Interviewer: The target is the ferric uptake regulation protein from Treponema.

Target sequence: MTYFNEILNSFRKNGMRVTEQRKRLLSIILQNSDLSPKELFYIAHKEDDSIGRATVYRTVRLLQELGYIRRQYVTIVKKRQTDTV

Starting minibinder sequence: MTKSEKLKILHDFLALPNFAGISVEEVAEAVAEVTPEFTRADTRRLIQLGREMDYATRRLGREPAPEVEREWDALFERFSEIEDRVEREEAQ

Predicted starting complex, target first:
Amino acid sequence: MTYFNEILNSFRKNGMRVTEQRKRLLSIILQNSDLSPKELFYIAHKEDDSIGRATVYRTVRLLQELGYIRRQYVTIVKKRQTDTV
Amino acid sequence: MTKSEKLKILHDFLALPNFAGISVEEVAEAVAEVTPEFTRADTRRLIQLGREMDYATRRLGREPAPEVEREWDALFERFSEIEDRVEREEAQ
Repeated sequence: MTYFNEILNSFRKNGMRVTEQRKRLLSIILQNSDLSPKELFYIAHKEDDSIGRATVYRTVRLLQELGYIRRQYVTIVKKRQTDTV
Repeated sequence: MTKSEKLKILHDFLALPNFAGISVEEVAEAVAEVTPEFTRADTRRLIQLGREMDYATRRLGREPAPEVEREWDALFERFSEIEDRVEREEAQ
């Protein structure tokens, strides 16, 4: 609860208006933080069909940049691991 | 890498805030190798629109223009349909 409000304040500081739609989206992301943005979109859209894909991807990117969630996509890392000599 | 894994490179690139170790051109090439339906230009445009929306929000403190969001959504929907089709074909 306190963590949730801390994140909402960070959204405001980064130019994002805090709407009821964005509060719902944030809750979904935090409860399902290990799911891909595609999966998060389907869950969010089912609850509120006005939520667009762009909004979901931007929100995930912001949360990860600010350090509130940690996402690692193994595919990208594996492509680059050949440089470890 | 499977075809699905190559397409996931773009999926991951769109979601990662600080993408290290792969260029936009490498992403575009990986997608075009799997599907000519989603060209290198389509991939570059999708990435560019995402960056424009991020710039509007983070630097200018405003919502992205609706037409920018609509174009991004349309391109991504096309990509997502291809992604789903390839995934089904590989799963048999």

Every structure, gain, loss and unchanged result discussed here is computed rather than measured.

What happens with F76W, in the binder's fourth helix?

Designer: Predicted binding stays about the same. Tryptophan lies against the target's R53 and Y57 just as phenylalanine does, so the larger ring seems to fit without adding anything. The starting sequence remains the working design.

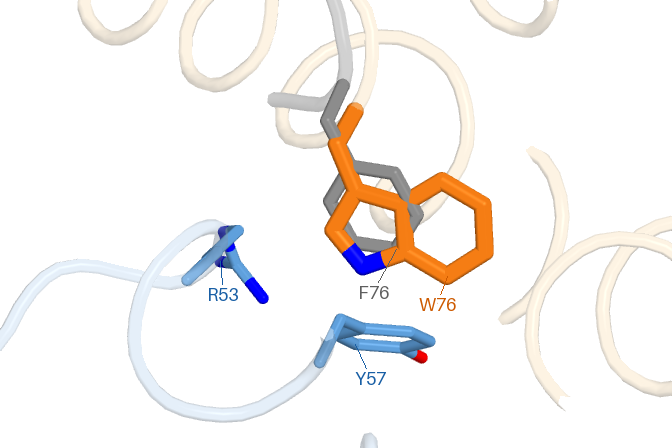
F76W beside target R53 and Y57, with the old side chain gray, the new one orange and the target's residues blue. Each close-up shows one of several predicted models, with close polar atoms joined by dashes; the discussion ignores those that don't recur across predictions.

Interviewer: And I22L, in a binder loop?

Designer: The predicted effect is neutral. Neither isoleucine nor leucine keeps up any contact with the target, which probably explains why rearranging this hydrophobic side chain matters so little. I22 stays.

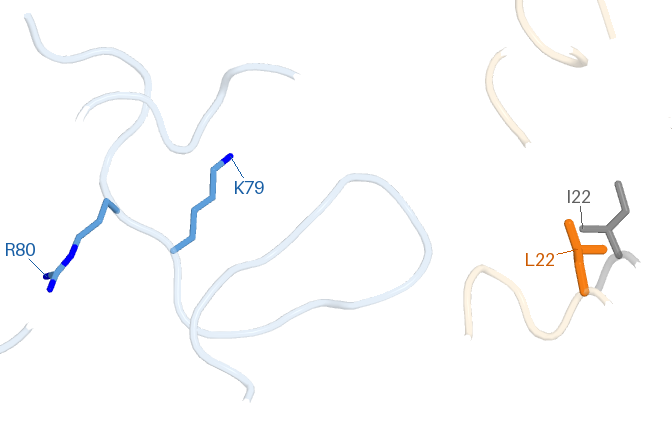
I22L, shown with target K79 and R80.

Interviewer: What about E63T, in the loop before helix 4?

Designer: It is predicted to impair binding. The glutamate forms a salt bridge with target R22, and threonine is shorter and uncharged. Losing that pairing is a plausible cause, but the variant cannot be placed reliably on the target, so its contacts are unknown.

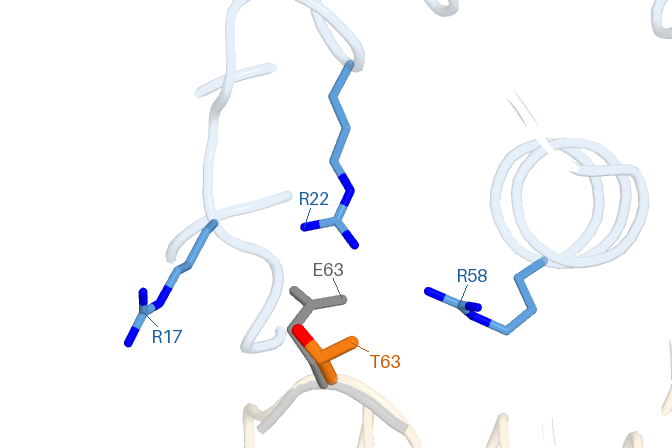
E63T laid onto the working design's pose, with target R17, R22 and R58.

Interviewer: How does its neighbour respond to P64K?

Designer: The design is about as likely to bind, by the model. Proline only grazes target R58, and lysine finds no lasting partner. The binder shifts, gaining a backbone hydrogen bond between its G50 and target R61 while helix 1 loses packing against target Y57 and Y73. These changes may offset each other, and proline stays.

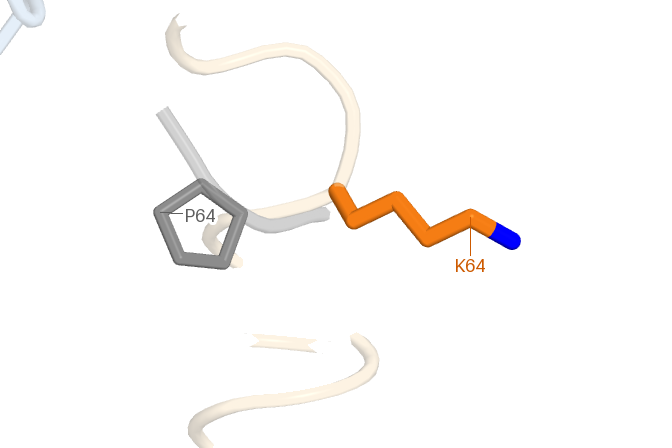
P64K, with the old binder laid onto the new pose.

Interviewer: What does D73N do in helix 4?

Designer: The modelled interface improves, and this becomes the working design. Aspartate hydrogen-bonds to the backbone of target A54, whereas the uncharged asparagine only brushes R53 and A54. Elsewhere, binder I9, R58 and E69 gain packing against target K79, L62 and A54, respectively. The benefit may lie in those adjustments, since the local contacts don't explain it.

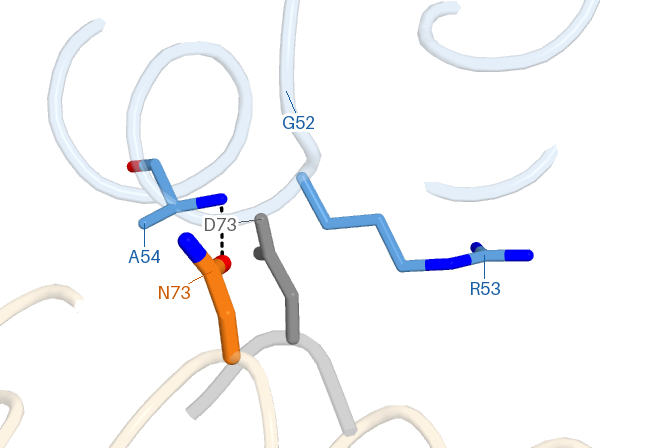
D73N beside target G52, R53 and A54.

Interviewer: With N73 in place, what comes of F13Y in helix 1?

Designer: There is little predicted change. Either ring makes only glancing contact with target I76, and the added hydroxyl finds no hydrogen bond to the target. Binder E5 gains a salt bridge with target K78 to no evident benefit, so this round leaves F13 in place.

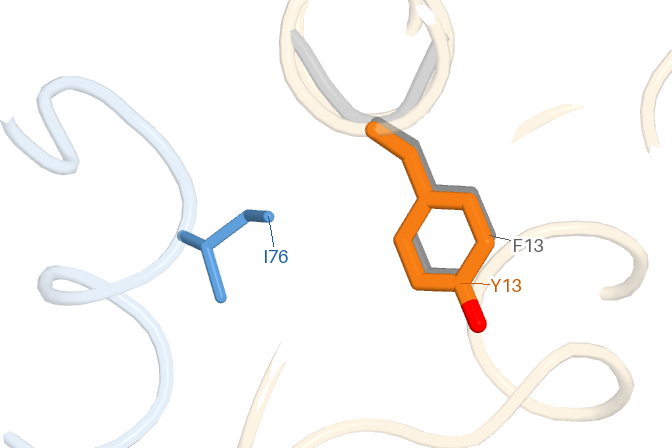
F13Y beside target I76.

Interviewer: And G61R, in the loop after helix 3?

Designer: The predicted effect is strongly negative. Glycine sits lightly against target G15, and with arginine the binder has no dependable placement. A long side chain may not fit there, or the loop may need glycine's unusual backbone freedom.

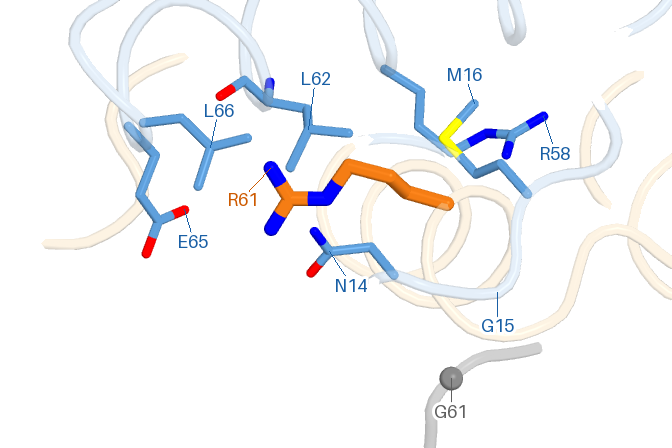
G61R laid onto the working design's pose, with target residues including N14, G15 and M16.

Interviewer: How does D12N fare in helix 1?

Designer: The variant is less likely to bind, by the model. Aspartate hydrogen-bonds to target T75 and rests against I76, while asparagine meets V74 instead. Binder M1 and I9 also lose hold of target K79. Even this similarly sized replacement seems to disturb how helix 1 meets the target.

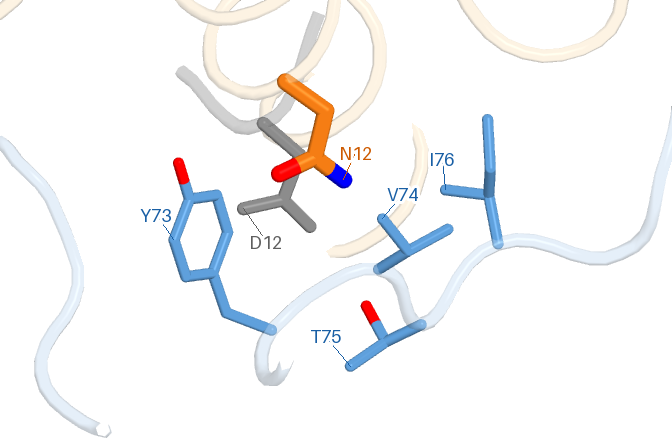
D12N with target Y73, V74, T75 and I76.

Interviewer: What about D84E, in helix 4?

Designer: Predicted binding is essentially unchanged. Aspartate just reaches target K38 in the working design, and glutamate makes no persistent contact. Carrying the same charge on a longer side chain appears to offer nothing, so D84 is retained.

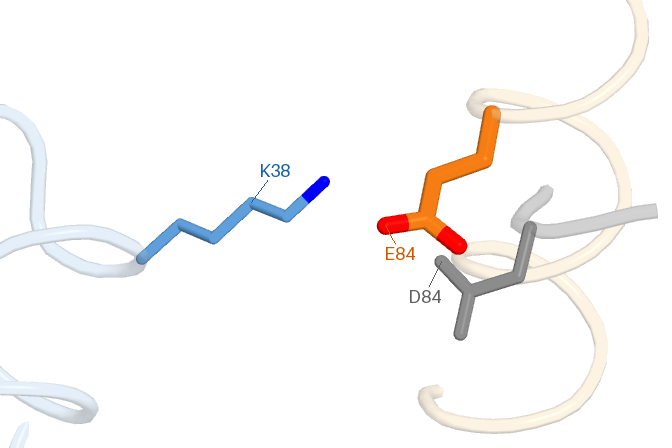
D84E, shown with target K38.

Interviewer: Back at binder position 63, what does E63A do?

Designer: It is predicted to impair binding severely. In the working design, glutamate forms salt bridges with target R22 and R58, which alanine cannot do, and the variant's position on the target is uncertain. Together with the threonine result, this suggests that the negative charge matters.

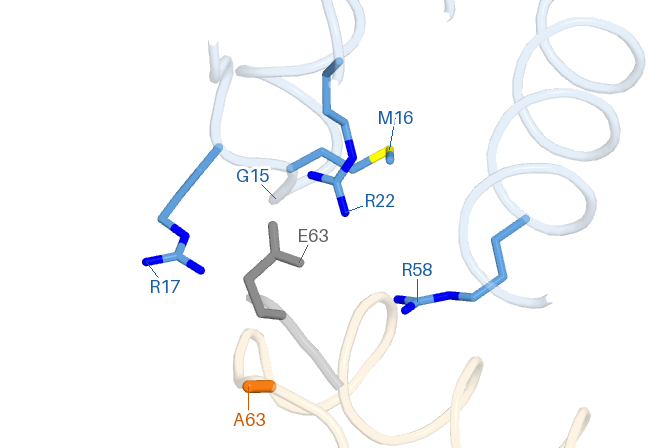
E63A with target residues including R17, R22 and R58.

Interviewer: And T57Y, in the binder's third helix?

Designer: The predicted effect is negative. Threonine nestles against target M16, whereas the tyrosine variant yields no trustworthy arrangement of the complex. The ring may be too bulky for this spot, though that is only an inference.

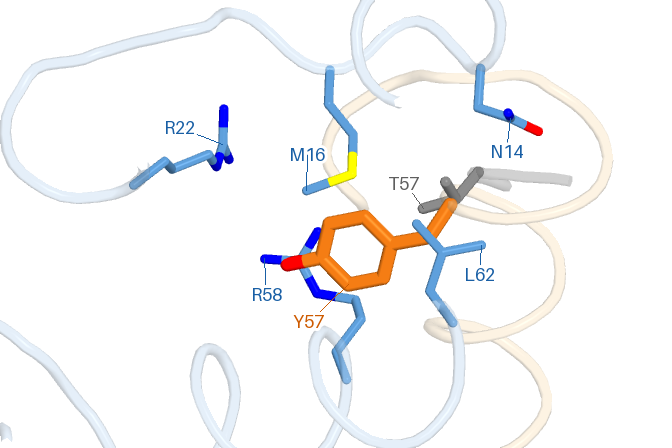
T57Y laid onto the working design's pose, with target residues including M16, R58 and L62.

Interviewer: What happens with F76I in helix 4?

Designer: The modelled interface holds about level. Isoleucine keeps the packing against target R53 but gives up Y57, and some helix 1 contacts rearrange. A branched hydrophobic residue seems tolerable in this design, but it brings no advantage, and phenylalanine stays.

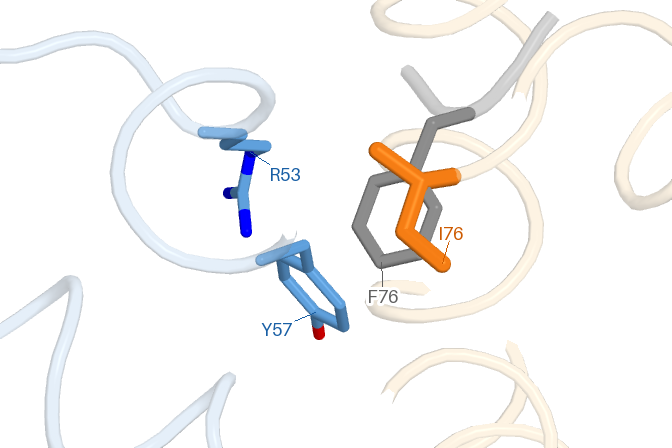
F76I beside target R53 and Y57.

Interviewer: How about M53Y, in helix 3?

Designer: The modelled interface deteriorates. Methionine lies against the small target residue A54, while tyrosine leans on target R58. The binder shifts, and despite some new contacts, its H11 loses target K38 and its M1 and I9 lose K79. A flexible chain may suit this space better than a rigid ring.

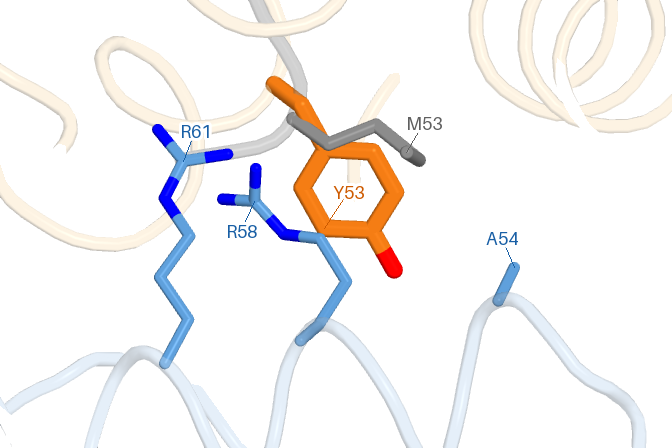
M53Y with target A54, R58 and R61.

Interviewer: What does P17D do, in the loop after helix 1?

Designer: By the model, it makes the design less likely to bind. Proline only skims target R61. An aspartate might be expected to pair with that arginine, but the variant has no reliable pose, so contacts cannot explain the result.

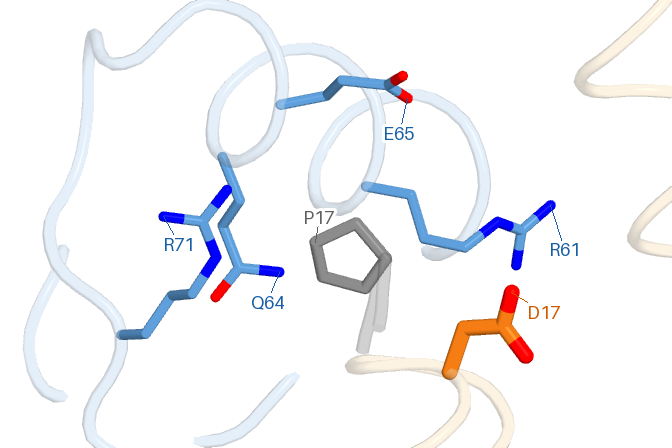
P17D laid onto the working design's pose, with target R61, Q64, E65 and R71.

Interviewer: And P17L, at the same position?

Designer: This mutation is predicted to improve binding greatly, and it joins D73N in the working design. Leucine turns the light touch on target R61 into real packing. The binder shifts, with its A15 gaining contact with target Y57 and a backbone hydrogen bond to R61, and its L16 reaching target P37. Arginine has a hydrocarbon stem that leucine can cover, which may be the attraction. Removing proline is evidently not enough, given the aspartate result.

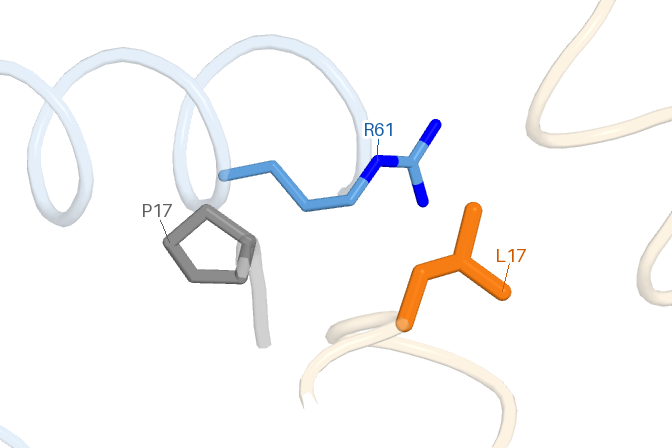
P17L beside target R61, with the old binder laid onto the new pose.

Interviewer: On that background, what comes of F76Q in helix 4?

Designer: The modelled interface deteriorates sharply. Glutamine still lies against target R53 and Y57, but a polar amide is probably a poor substitute for a broad hydrophobic ring. The salt bridge between binder E63 and target R22 also disappears.

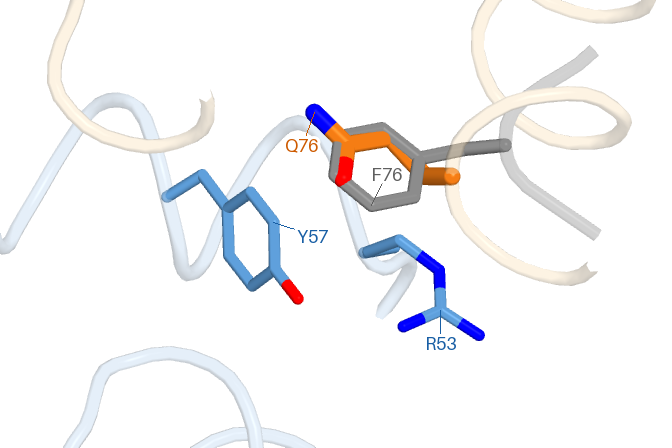
F76Q beside target R53 and Y57.

Interviewer: And F76M?

Designer: The predicted effect is negative, though less so than with glutamine. Methionine retains target R53 and Y57 as partners, so the contacts alone don't explain it. Shape may count alongside hydrophobicity, since the more rigid tryptophan and isoleucine are tolerated, albeit in earlier working designs.

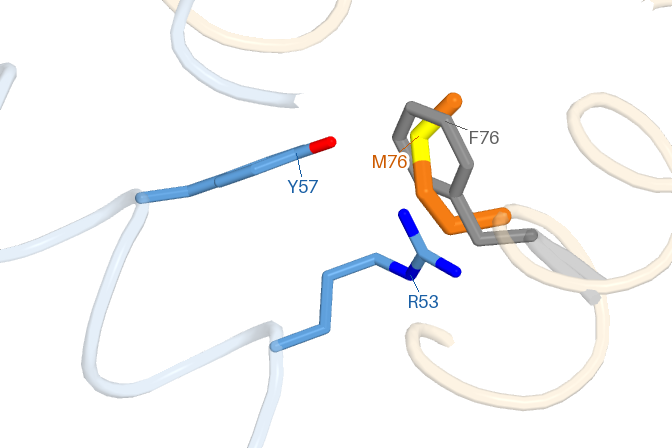
F76M beside target R53 and Y57.

Interviewer: What about N18S, in the loop after helix 1?

Designer: The variant is much less likely to bind, by the model. Asparagine has only faint contact with target Q64, and serine has no stable partner. Yet the binder moves, and its A15 loses both the packing against target P37 and the backbone hydrogen bond to R61. N18 may help hold the loop in a shape that positions its neighbours.

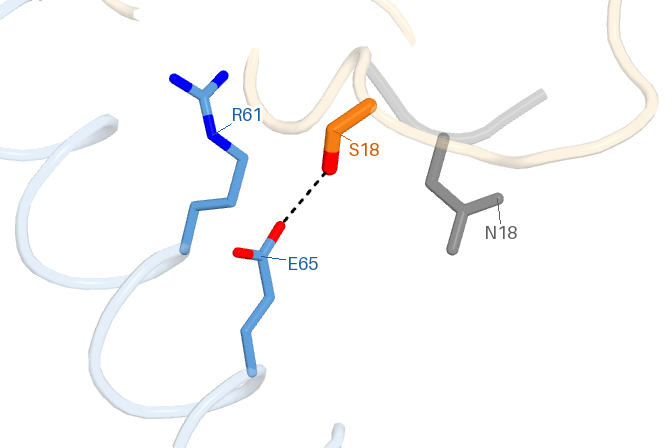
N18S with target R61 and E65, the old binder laid onto the new pose.

Interviewer: What does F13Y do in helix 1 of the present working design?

Designer: Here it is predicted to improve binding, and it is carried forward. Phenylalanine now rests against target V77, while tyrosine packs against I76 and hydrogen-bonds to the backbone of V74 and I76. Binder K6 also gains contact with target I76. The same mutation is neutral before P17L, so the shift that comes with leucine probably brings the hydroxyl within reach of the target's backbone.

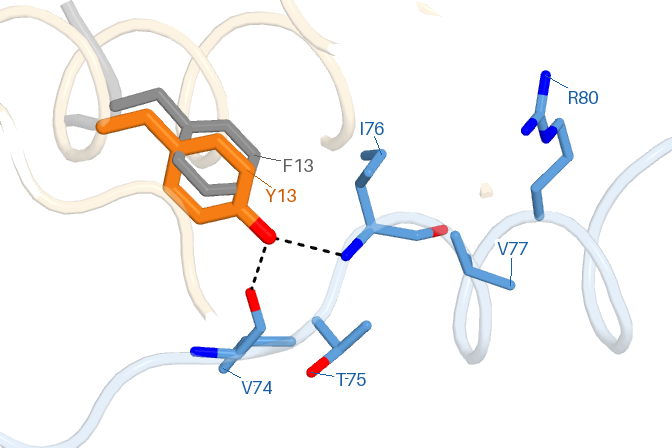
F13Y with target V74, T75, I76, V77 and R80.

Interviewer: Which design comes out best overall?

Designer: The one carrying D73N, P17L and F13Y. By the model, it is far more likely to bind than the starting design, and its interface is predicted with confidence.

Its sequence is: MTKSEKLKILHDYLALLNFAGISVEEVAEAVAEVTPEFTRADTRRLIQLGREMDYATRRLGREPAPEVEREWNALFERFSEIEDRVEREEAQ

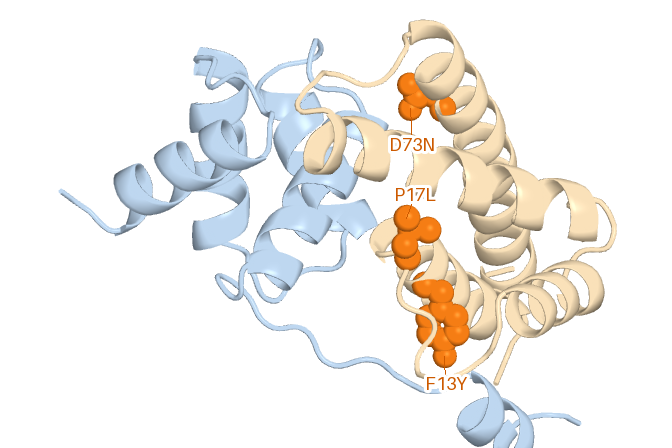
The whole final complex, with the target pale blue, the binder pale orange and the side chains that differ from the start as orange spheres.

Interviewer: So what does this target want from a binder?

Designer: The predictions favor hydrophobic packing along the target helix that bears R53, A54, Y57 and R61. Binder A15, L17, M53, W72 and F76 supply much of it, while H11 hydrogen-bonds to target Y57 and L16 lies against target P37, V60, Q64 and Y73. Binder position 17 does best with leucine, and 76 with a ring or, in an earlier design, isoleucine. With L17 present, tyrosine at 13 is favored for reaching the target's backbone at V74 and I76. Asparagine is preferred to aspartate at binder position 73.

Around that packing, the predictions favor complementary charges, most clearly binder E63 facing target R22 and R58. Binder D54 also pairs with target R61, binder R58 with target E65, binder E77 with target R53, and binder E83 and D84 with target K38, though no round removes those charges to show their worth.

The binder changes to avoid are removing the acid at 12 or 63, putting tyrosine at 53 or 57, and replacing G61 with arginine. The same goes for aspartate at 17, serine at 18, and glutamine or methionine at 76. Light contact does not make a loop residue safe to change, and a mutation that is neutral in one pose can be favored in another.